Client: The target is a bacterial HIT family protein: MRDVVCPFCDLPDSRVVLANDLAFVLRDAYPVSPGHTLVIPRRHVASYADVKPAEREAMFALLDLARHELAATFAVDGFNIGINDGRAAGQTVMHVHMHLIPRFVGDVADPRGGVRWVIPAKARYWD

The starting minibinder is: MLKIIVKGKLTRKRAEKLAKIFKKALSDKYEIESEKEVGNRFILKARNTKDKDKEIEIEIKYKD

A model of the two together, with the target as the first chain:
């Protein structure tokens, strides 16, 4: 159902960094770090659970190339990679998009926990 | 078989740099079968070393 304008379905070609037959890559419009990147299937599908095997393969092929391009361009020290799947997990655009977030030594005081911080009260497992 | 197209307006210098970056990225799992500059494009072809039925082609078009 496409009665709402989807920012990824009608994306101008000039915004696309990399693409293959089933997926494409762009820079996030609201980057949390230099080079914050999205990997997105071409088909309008809201949940990662509904992404087909061929689409997953296509997405991860682009993710791998994007990681290397970012590492060479920004001197990246690490990455957080993730998908907000469902409104309960914070998904606001109902078209699957995988975040590739470059991380740099010192960008936060204590980077331990990583993606665990999606639930702040439970993120720490260390003293 | 995956065909990957690099989008955007690139100088030849930046496109050549990207070609080198992508060759390095592929070298862990793929054998580079060819690297050519055809007209205003760099074209990389590679084959998966563990699954010879899997091929990647990367096209990087530039504009000087």
């Amino acid at each position: 159902m496409r009665d709402v304008v989807c920012p990824f379905c009608d994306l101008p070609d000039s915004r696309v960094v990399l693409a293959n037959d089933l997926a494409f890559v762009l820079r996030d419009a609201y980057p949390v770090s230099p080079g914050h990147t999205l990997v997105i299937p071409r088909r309008h599908v809201a949940s990662y659970a509904d992404v087909k095997p061929a689409e997953r393969e296509a997405m991860f092929a682009l993710l791998d190339l994007a990681r290397h391009e970012l590492a060479a361009t920004f001197a990246v020290d690490g990455f957080n990679i993730g998908i907000n799947d469902g409104r309960a997990a914070g998904q606001t655009v109902m078209h699957v998009h995988m975040h590739l977030i470059p991380r740099f030594v010192g960008d936060v005081a204590d980077p331990r926990g990583g993606v665990r911080w999606v639930i702040p009260a439970k993120a720490r497992y260390w003293d | 078989m995956l065909k990957i197209i690099v989008k955007g307006k690139l100088t030849r210098k930046r496109a050549e740099k990207l070609a080198k970056i992508f060759k390095k990225a592929l070298s862990d799992k793929y054998e580079i079968e060819s690297e050519k500059e055809v007209g205003n494009r760099f074209i990389l072809k590679a084959r998966n070393t563990k699954d010879k039925d899997k091929e990647i082609e990367i096209e990087i078009k530039y504009k000087d």

Consultant: All structures here are modelled, and every verdict on binding is a prediction from a computed interface, not a measurement.

Client: The first design gives the binder Leu2His, Ile5Lys, Ile21Met and Lys54Glu. What happens?

Consultant: On the target, Leu2 grazes Asn20 and Ala61, Ile5 pairs backbones with Ala19, Ile21 rests against His68 and Ala72, and Lys54 forms a salt bridge with Glu57. The design is predicted to bind far worse, with no reliable placement. Glu54 may repel target Glu57, but no single mutation can be blamed.

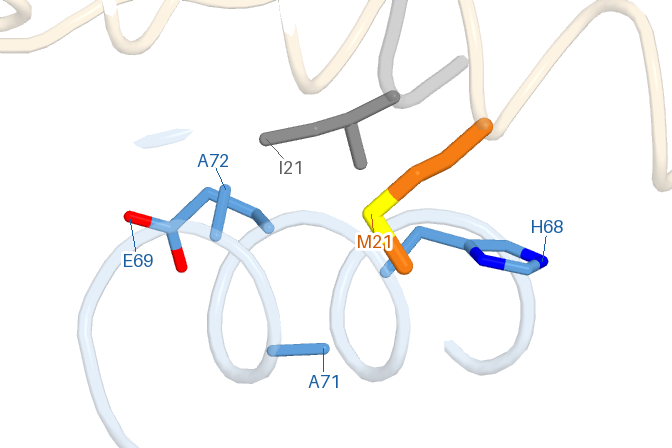
Ile21Met near target His68, Glu69, Ala71 and Ala72, with the old side chain gray, the new one orange and target residues blue. Dashes in these pictures mark polar contacts in a single prediction; the text follows the consensus of the predictions, so the two can differ.

Client: What about Ala25Leu alone?

Consultant: Ala25, in the binder's helix, touches target His68. The mutation is predicted to be very damaging, and no dependable complex emerges. Leucine is probably too bulky for this spot.

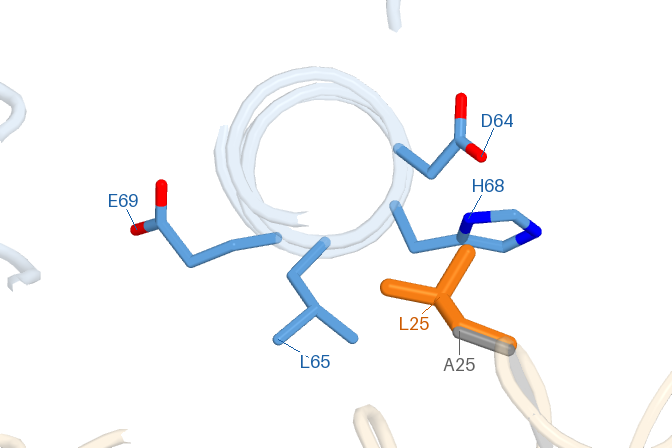
Ala25Leu laid onto the earlier pose, beside target Asp64, Leu65, His68 and Glu69.

Client: And Ile4Trp, Lys7Ile, Leu18Lys and Lys54Arg together?

Consultant: Ile4 lies against target Leu62 and Leu65. Lys7 forms a salt bridge with target Asp13, touches Val16 and Val17, and pairs backbones with Val17. Binder Leu18 meets target Glu69, and Lys54 pairs with target Glu57. This design is far inferior by the score and cannot be placed reliably. Crowding by tryptophan is one possible cause among several.

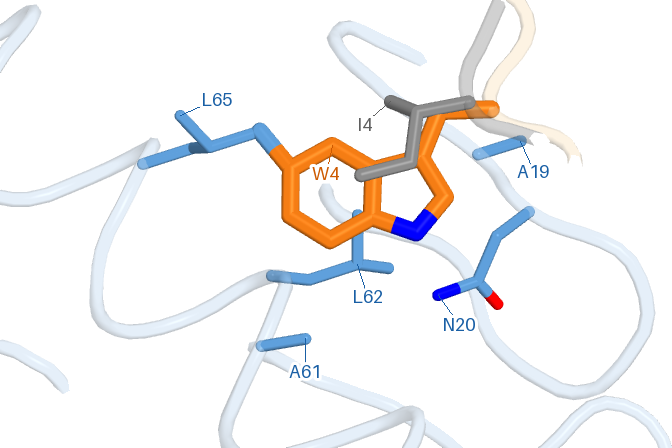
Ile4Trp with target Ala19, Asn20, Ala61, Leu62 and Leu65.

Client: How does Phe22Ile fare?

Consultant: Phe22 reaches from the helix to target Leu18 and Leu65. By the model, the variant is much less likely to bind. Its position is uncertain, but a shorter, branched side chain probably cannot span both leucines as the ring does.

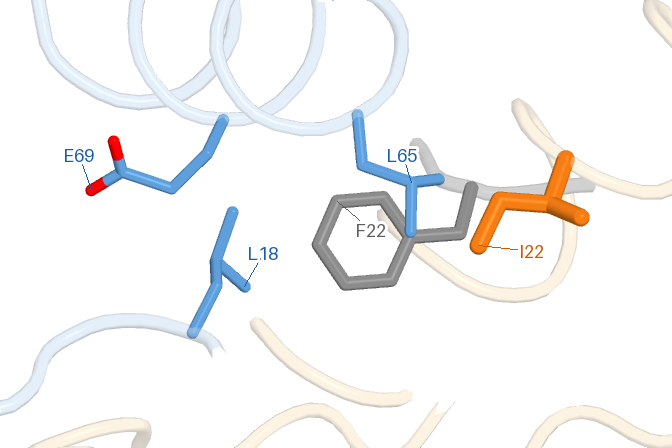
Phe22Ile with target Leu18, Leu65 and Glu69.

Client: What does Leu2Met do?

Consultant: Leu2, early in the first strand, only brushes target Asn20 and Ala61. Methionine is predicted to be highly advantageous, and this becomes the template, the design that further mutations build on. Met2 settles against target Asn20, Glu57, Ala58 and Ala61, suggesting that its longer, flexible chain reaches a surface that leucine misses.

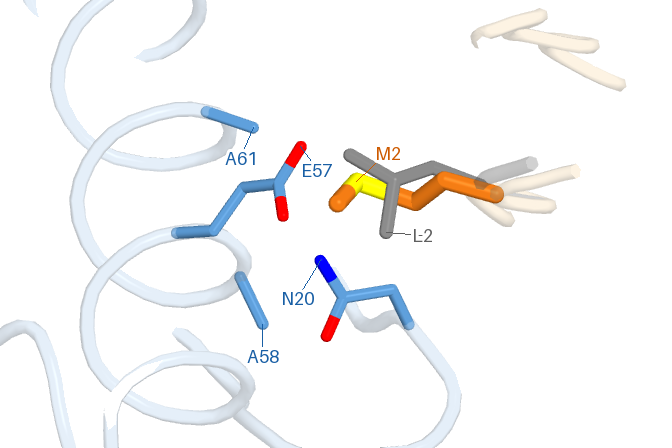
Leu2Met with target Asn20, Glu57, Ala58 and Ala61.

Client: And Lys7Tyr?

Consultant: Lys7, in the loop after that strand, holds the salt bridge to target Asp13 and contacts Val16 and Val17. The design is predicted to bind better and becomes the template. Tyr7 keeps the backbone hydrogen bond to target Val17 and lies across Asp13, Val16, Val17, Leu18 and Ala19. Broader packing plausibly makes up for the lost charge pair.

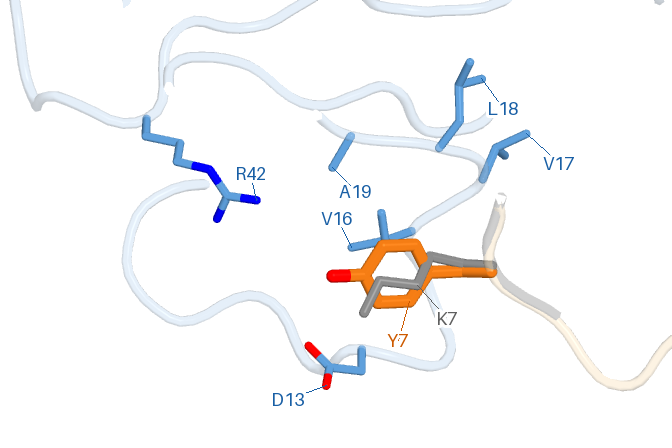
Lys7Tyr with target Asp13, Val16 to Ala19, and Arg42.

Client: What about Thr11Pro?

Consultant: Thr11 is a loop residue with no lasting target contact. Proline is predicted to be very harmful. It makes no steady contact either, but binder Tyr7 loses its packing against target Val17. Proline restricts the backbone, so it may distort the loop that positions Tyr7.

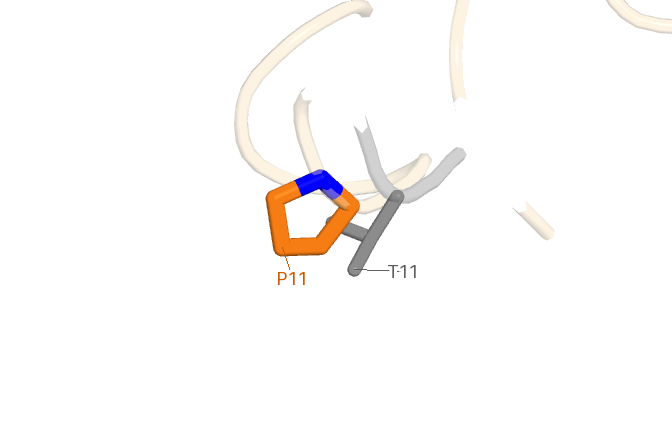
Thr11Pro, with no target residue close enough to draw.

Client: Suppose we combine Lys3Gln, Ile5Val, Tyr7Phe and Leu26Lys?

Consultant: Lys3 skims target Ala19, Asn20 and Asp21, Ile5 bonds to the target backbone at Ala19, Tyr7 covers its patch, and Leu26 grazes target Leu65. The combination is far inferior by the score. The first three positions keep their contacts, while Lys26 loses its slight one. That explains little, though a charge at 26 might disturb the helix's packing within the binder.

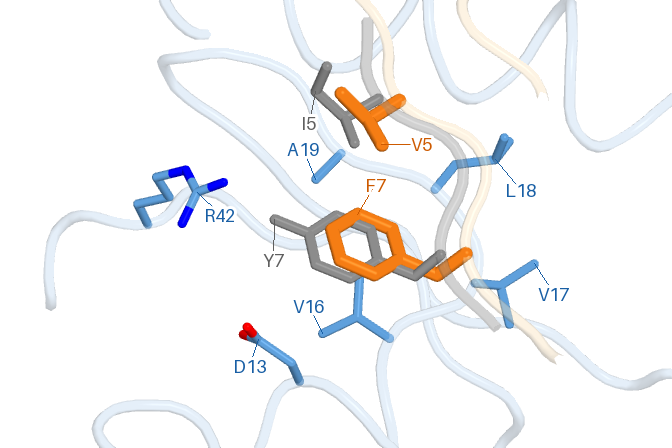
Tyr7Phe and Ile5Val with target Asp13, Val16 to Ala19, and Arg42.

Client: And Ile5Tyr on its own?

Consultant: Ile5 hydrogen-bonds to target Ala19, backbone to backbone. Tyrosine is predicted to be tolerated, with no real change, so the template stays. The bond persists, presumably because it needs no particular side chain.

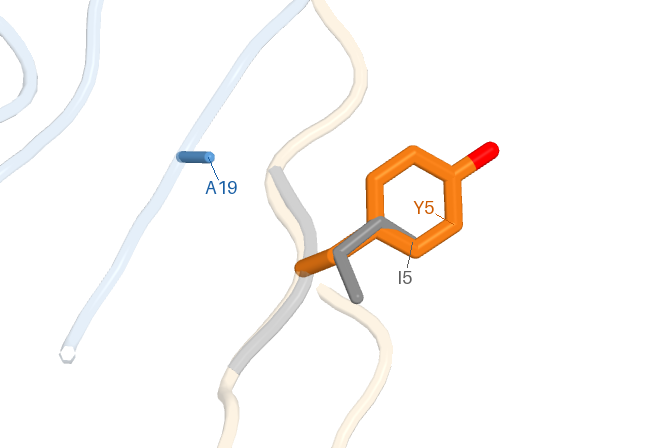
Ile5Tyr with target Ala19.

Client: What does Lys17His do?

Consultant: Binder Lys17 sits in the helix without steadily touching the target. The mutation is predicted to be harmless but brings no gain, and it is not kept. Histidine also stays out of the interface, which probably explains the tie.

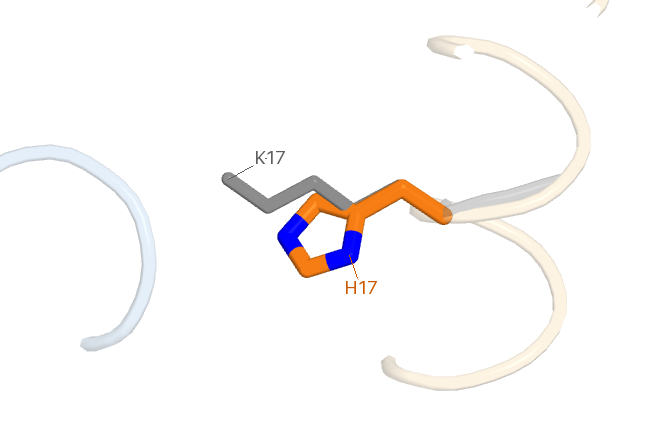
Lys17His, with no target residue near enough to show.

Client: What if Ile5Tyr and Lys17His come with Ile4Val and Lys63His?

Consultant: Ile4 contacts target Leu62 and Leu65, and Ile5 pairs with target Ala19, while neither lysine has a stable target partner. This design is superior by the score, and all four mutations enter the template. Val4 and Tyr5 keep the same partners and the histidines gain none, so the contacts do not explain it. Since Ile5Tyr and Lys17His are each neutral alone, the gain may come from the other two or from the combination.

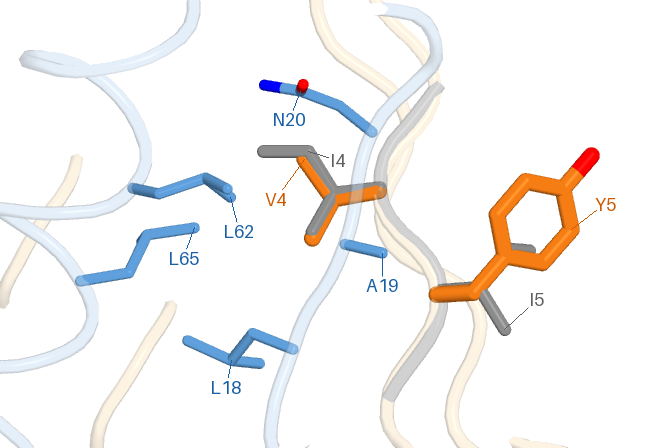
Ile4Val and Ile5Tyr with target Leu18, Ala19, Asn20, Leu62 and Leu65.

Client: How about Val6Met, Tyr7Val, Lys29Tyr and Ile58Tyr?

Consultant: On the target, Val6 meets Leu18, Tyr7 covers Asp13 and Val16 to Ala19, Lys29 forms a salt bridge with Asp64, and Ile58 touches Leu65. The set is predicted to be severely damaging, leaving no trustworthy pose. It may crowd the target's leucines while giving up a ring and a charge pair, but these effects cannot be separated.

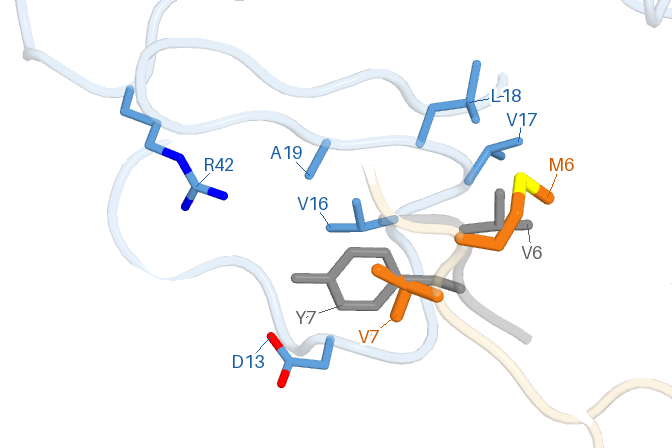
Tyr7Val and Val6Met with target Asp13, Val16 to Ala19, and Arg42.

Client: And Met2Glu, Lys3Asn, Val4Ser and Lys29Arg?

Consultant: Met2 rests on the patch that includes target Glu57, Lys3 skims target Ala19 to Asp21, Val4 meets target Leu62 and Leu65, and Lys29 pairs with target Asp64. The model makes this design far less likely to bind and finds no convincing arrangement. Glutamate near an acidic residue and serine against leucines are both plausible liabilities.

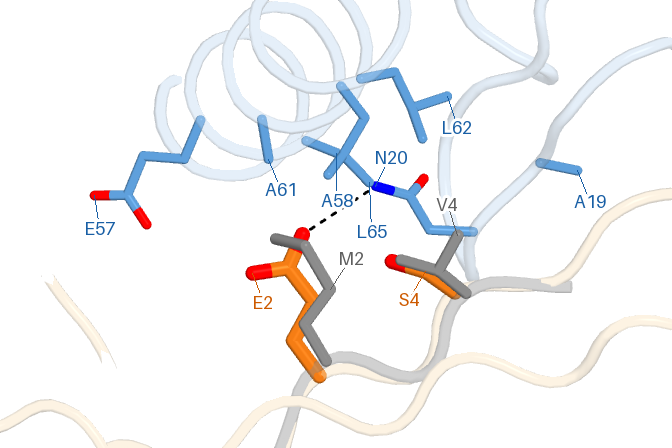
Met2Glu and Val4Ser with target Asn20, Glu57, Ala58, Ala61, Leu62 and Leu65.

Client: What about just Met2Gln?

Consultant: Met2 touches target Asn20, Glu57, Ala58 and Ala61. With glutamine, the design is predicted to bind worse. Gln2 keeps touching target Asn20 and hydrogen-bonds to it, but leaves the three helix residues. The polar bond apparently does not repay the lost packing.

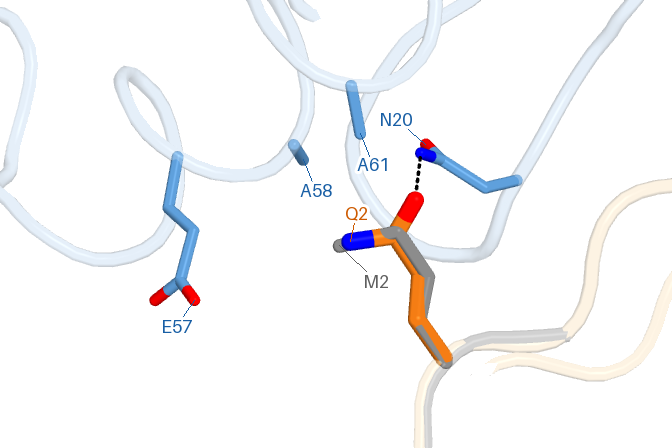
Met2Gln with target Asn20, Glu57, Ala58 and Ala61.

Client: How does Tyr5Arg compare?

Consultant: Tyr5 holds the backbone bond to target Ala19. Arginine is about level by the score, so the template keeps tyrosine. The bond survives, although binder Val6 loses its contact with target Leu18. Again, position 5 seems to work mainly through its backbone.

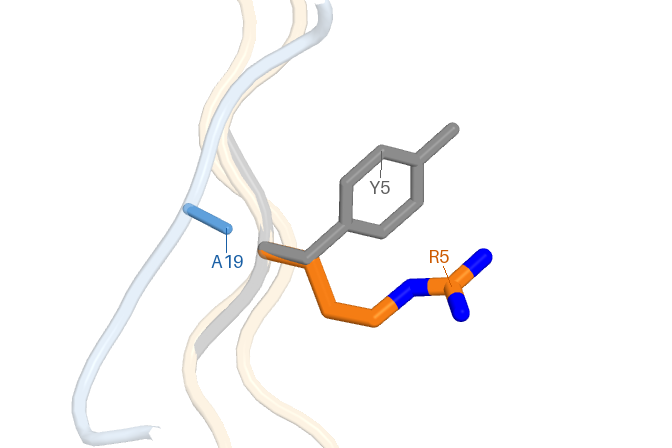
Tyr5Arg with target Ala19.

Client: What happens with Lys3Met, Tyr5Phe, Phe22Tyr and Ala25Leu?

Consultant: Lys3 and Tyr5 lie by target Ala19, Phe22 spans target Leu18 and Leu65, and Ala25 now touches target Leu65 and His68. Together the mutations are predicted to be very harmful. Positions 3 and 5 keep their contacts. Tyr22 stays on target Leu65 and hydrogen-bonds to its backbone but leaves Leu18, and Leu25 retains only target His68. Binder Leu18 gains target Glu69, while Met2 loses target Glu57 and Ala58, and Tyr7 loses target Asp13. Extra bulk on the helix may shift the whole binder, consistent with Ala25Leu alone.

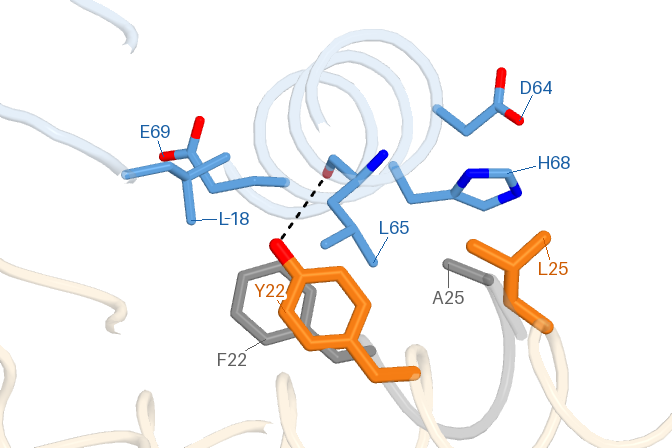
Phe22Tyr and Ala25Leu with target Leu18, Asp64, Leu65, His68 and Glu69.

Client: And the reversal, Tyr7Lys?

Consultant: Tyr7 spreads over target Asp13 and Val16 to Ala19. Lysine is predicted to be tolerated, with about the same result, and the template stays. Lys7 restores the salt bridge to target Asp13 and keeps the Val16 and Val17 contacts, while Phe22 gains target Glu69. Tyrosine's earlier advantage therefore seems to depend on the surrounding sequence.

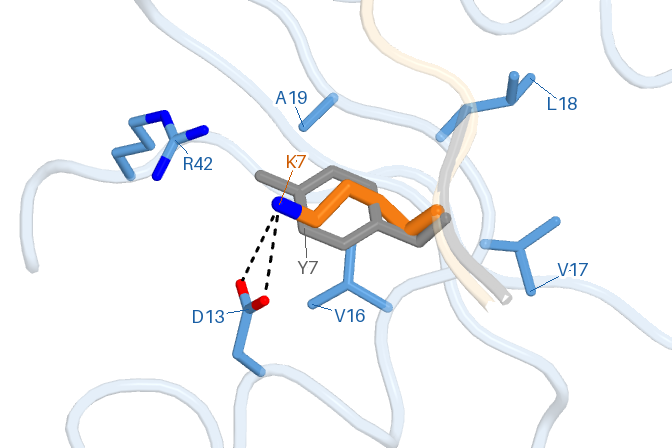
Tyr7Lys with target Asp13, Val16 to Ala19, and Arg42.

Client: What about Val4Ile, Tyr7Leu, Lys9Ile and Glu16Lys?

Consultant: Val4 meets target Leu62 and Leu65, Tyr7 covers the same patch as before, and binder Lys9 and Glu16 have no lasting target contact. The design is inferior by the score. Ile4 keeps both leucines, but Leu7 retains only target Val16 and the backbone bond to Val17. Leucine offers neither a broad ring nor a charge, which may contribute, though it is not tested alone.

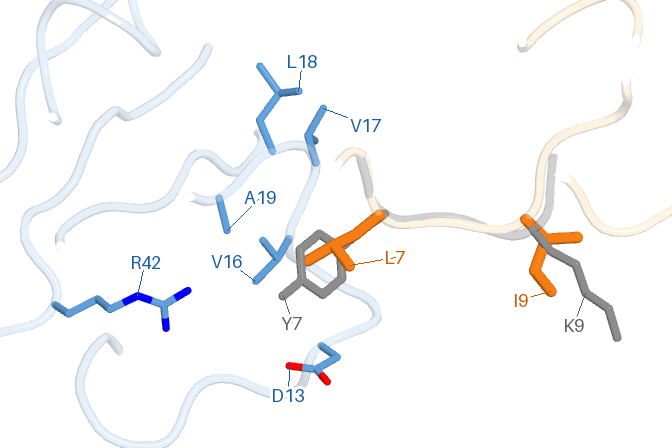
Tyr7Leu and Lys9Ile with target Asp13, Val16 to Ala19, and Arg42.

Client: Which design is best overall?

Consultant: The template carrying Leu2Met, Ile4Val, Ile5Tyr, Lys7Tyr, Lys17His and Lys63His. It is predicted to bind far better than the start, with a confidently modelled interface. Its sequence is: MMKVYVYGKLTRKRAEHLAKIFKKALSDKYEIESEKEVGNRFILKARNTKDKDKEIEIEIKYHD

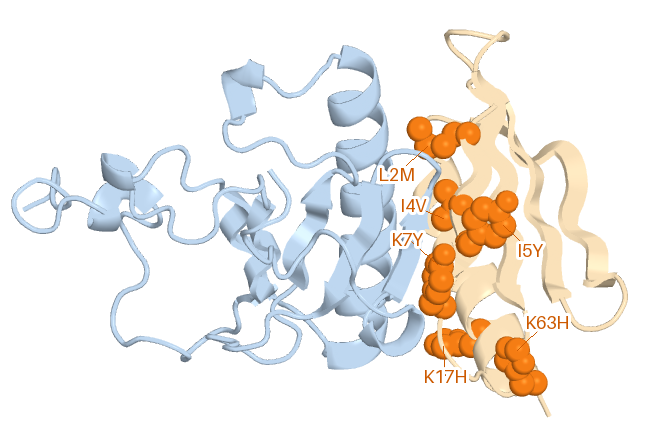
The final complex, with the target pale blue, the binder pale orange and side chains that differ from the start as orange spheres.

Client: So what does this target want from a binder?

Consultant: The predictions favor backbone pairing from binder positions 5 and 7 to target Ala19 and Val17. Position 5 accepts isoleucine, tyrosine or arginine, while position 7 does best with tyrosine for broad packing or lysine for target Asp13. At position 2 they favor methionine, flexible and nonpolar, reaching target Glu57, Ala58 and Ala61.

In the modelled core, binder Val4, Val6, Phe22 and Ile58 cover target Leu18, Leu62 and Leu65, while Ile21 and a small Ala25 meet target His68. Around it, binder Arg14, Lys29 and Lys54 pair with target Glu69, Asp64 and Glu57, respectively, though none of these salt bridges is tested alone.

The predictions argue against leucine's bulk at 25, trading the ring at 22 for isoleucine, a polar residue at 2, and proline at loop position 11.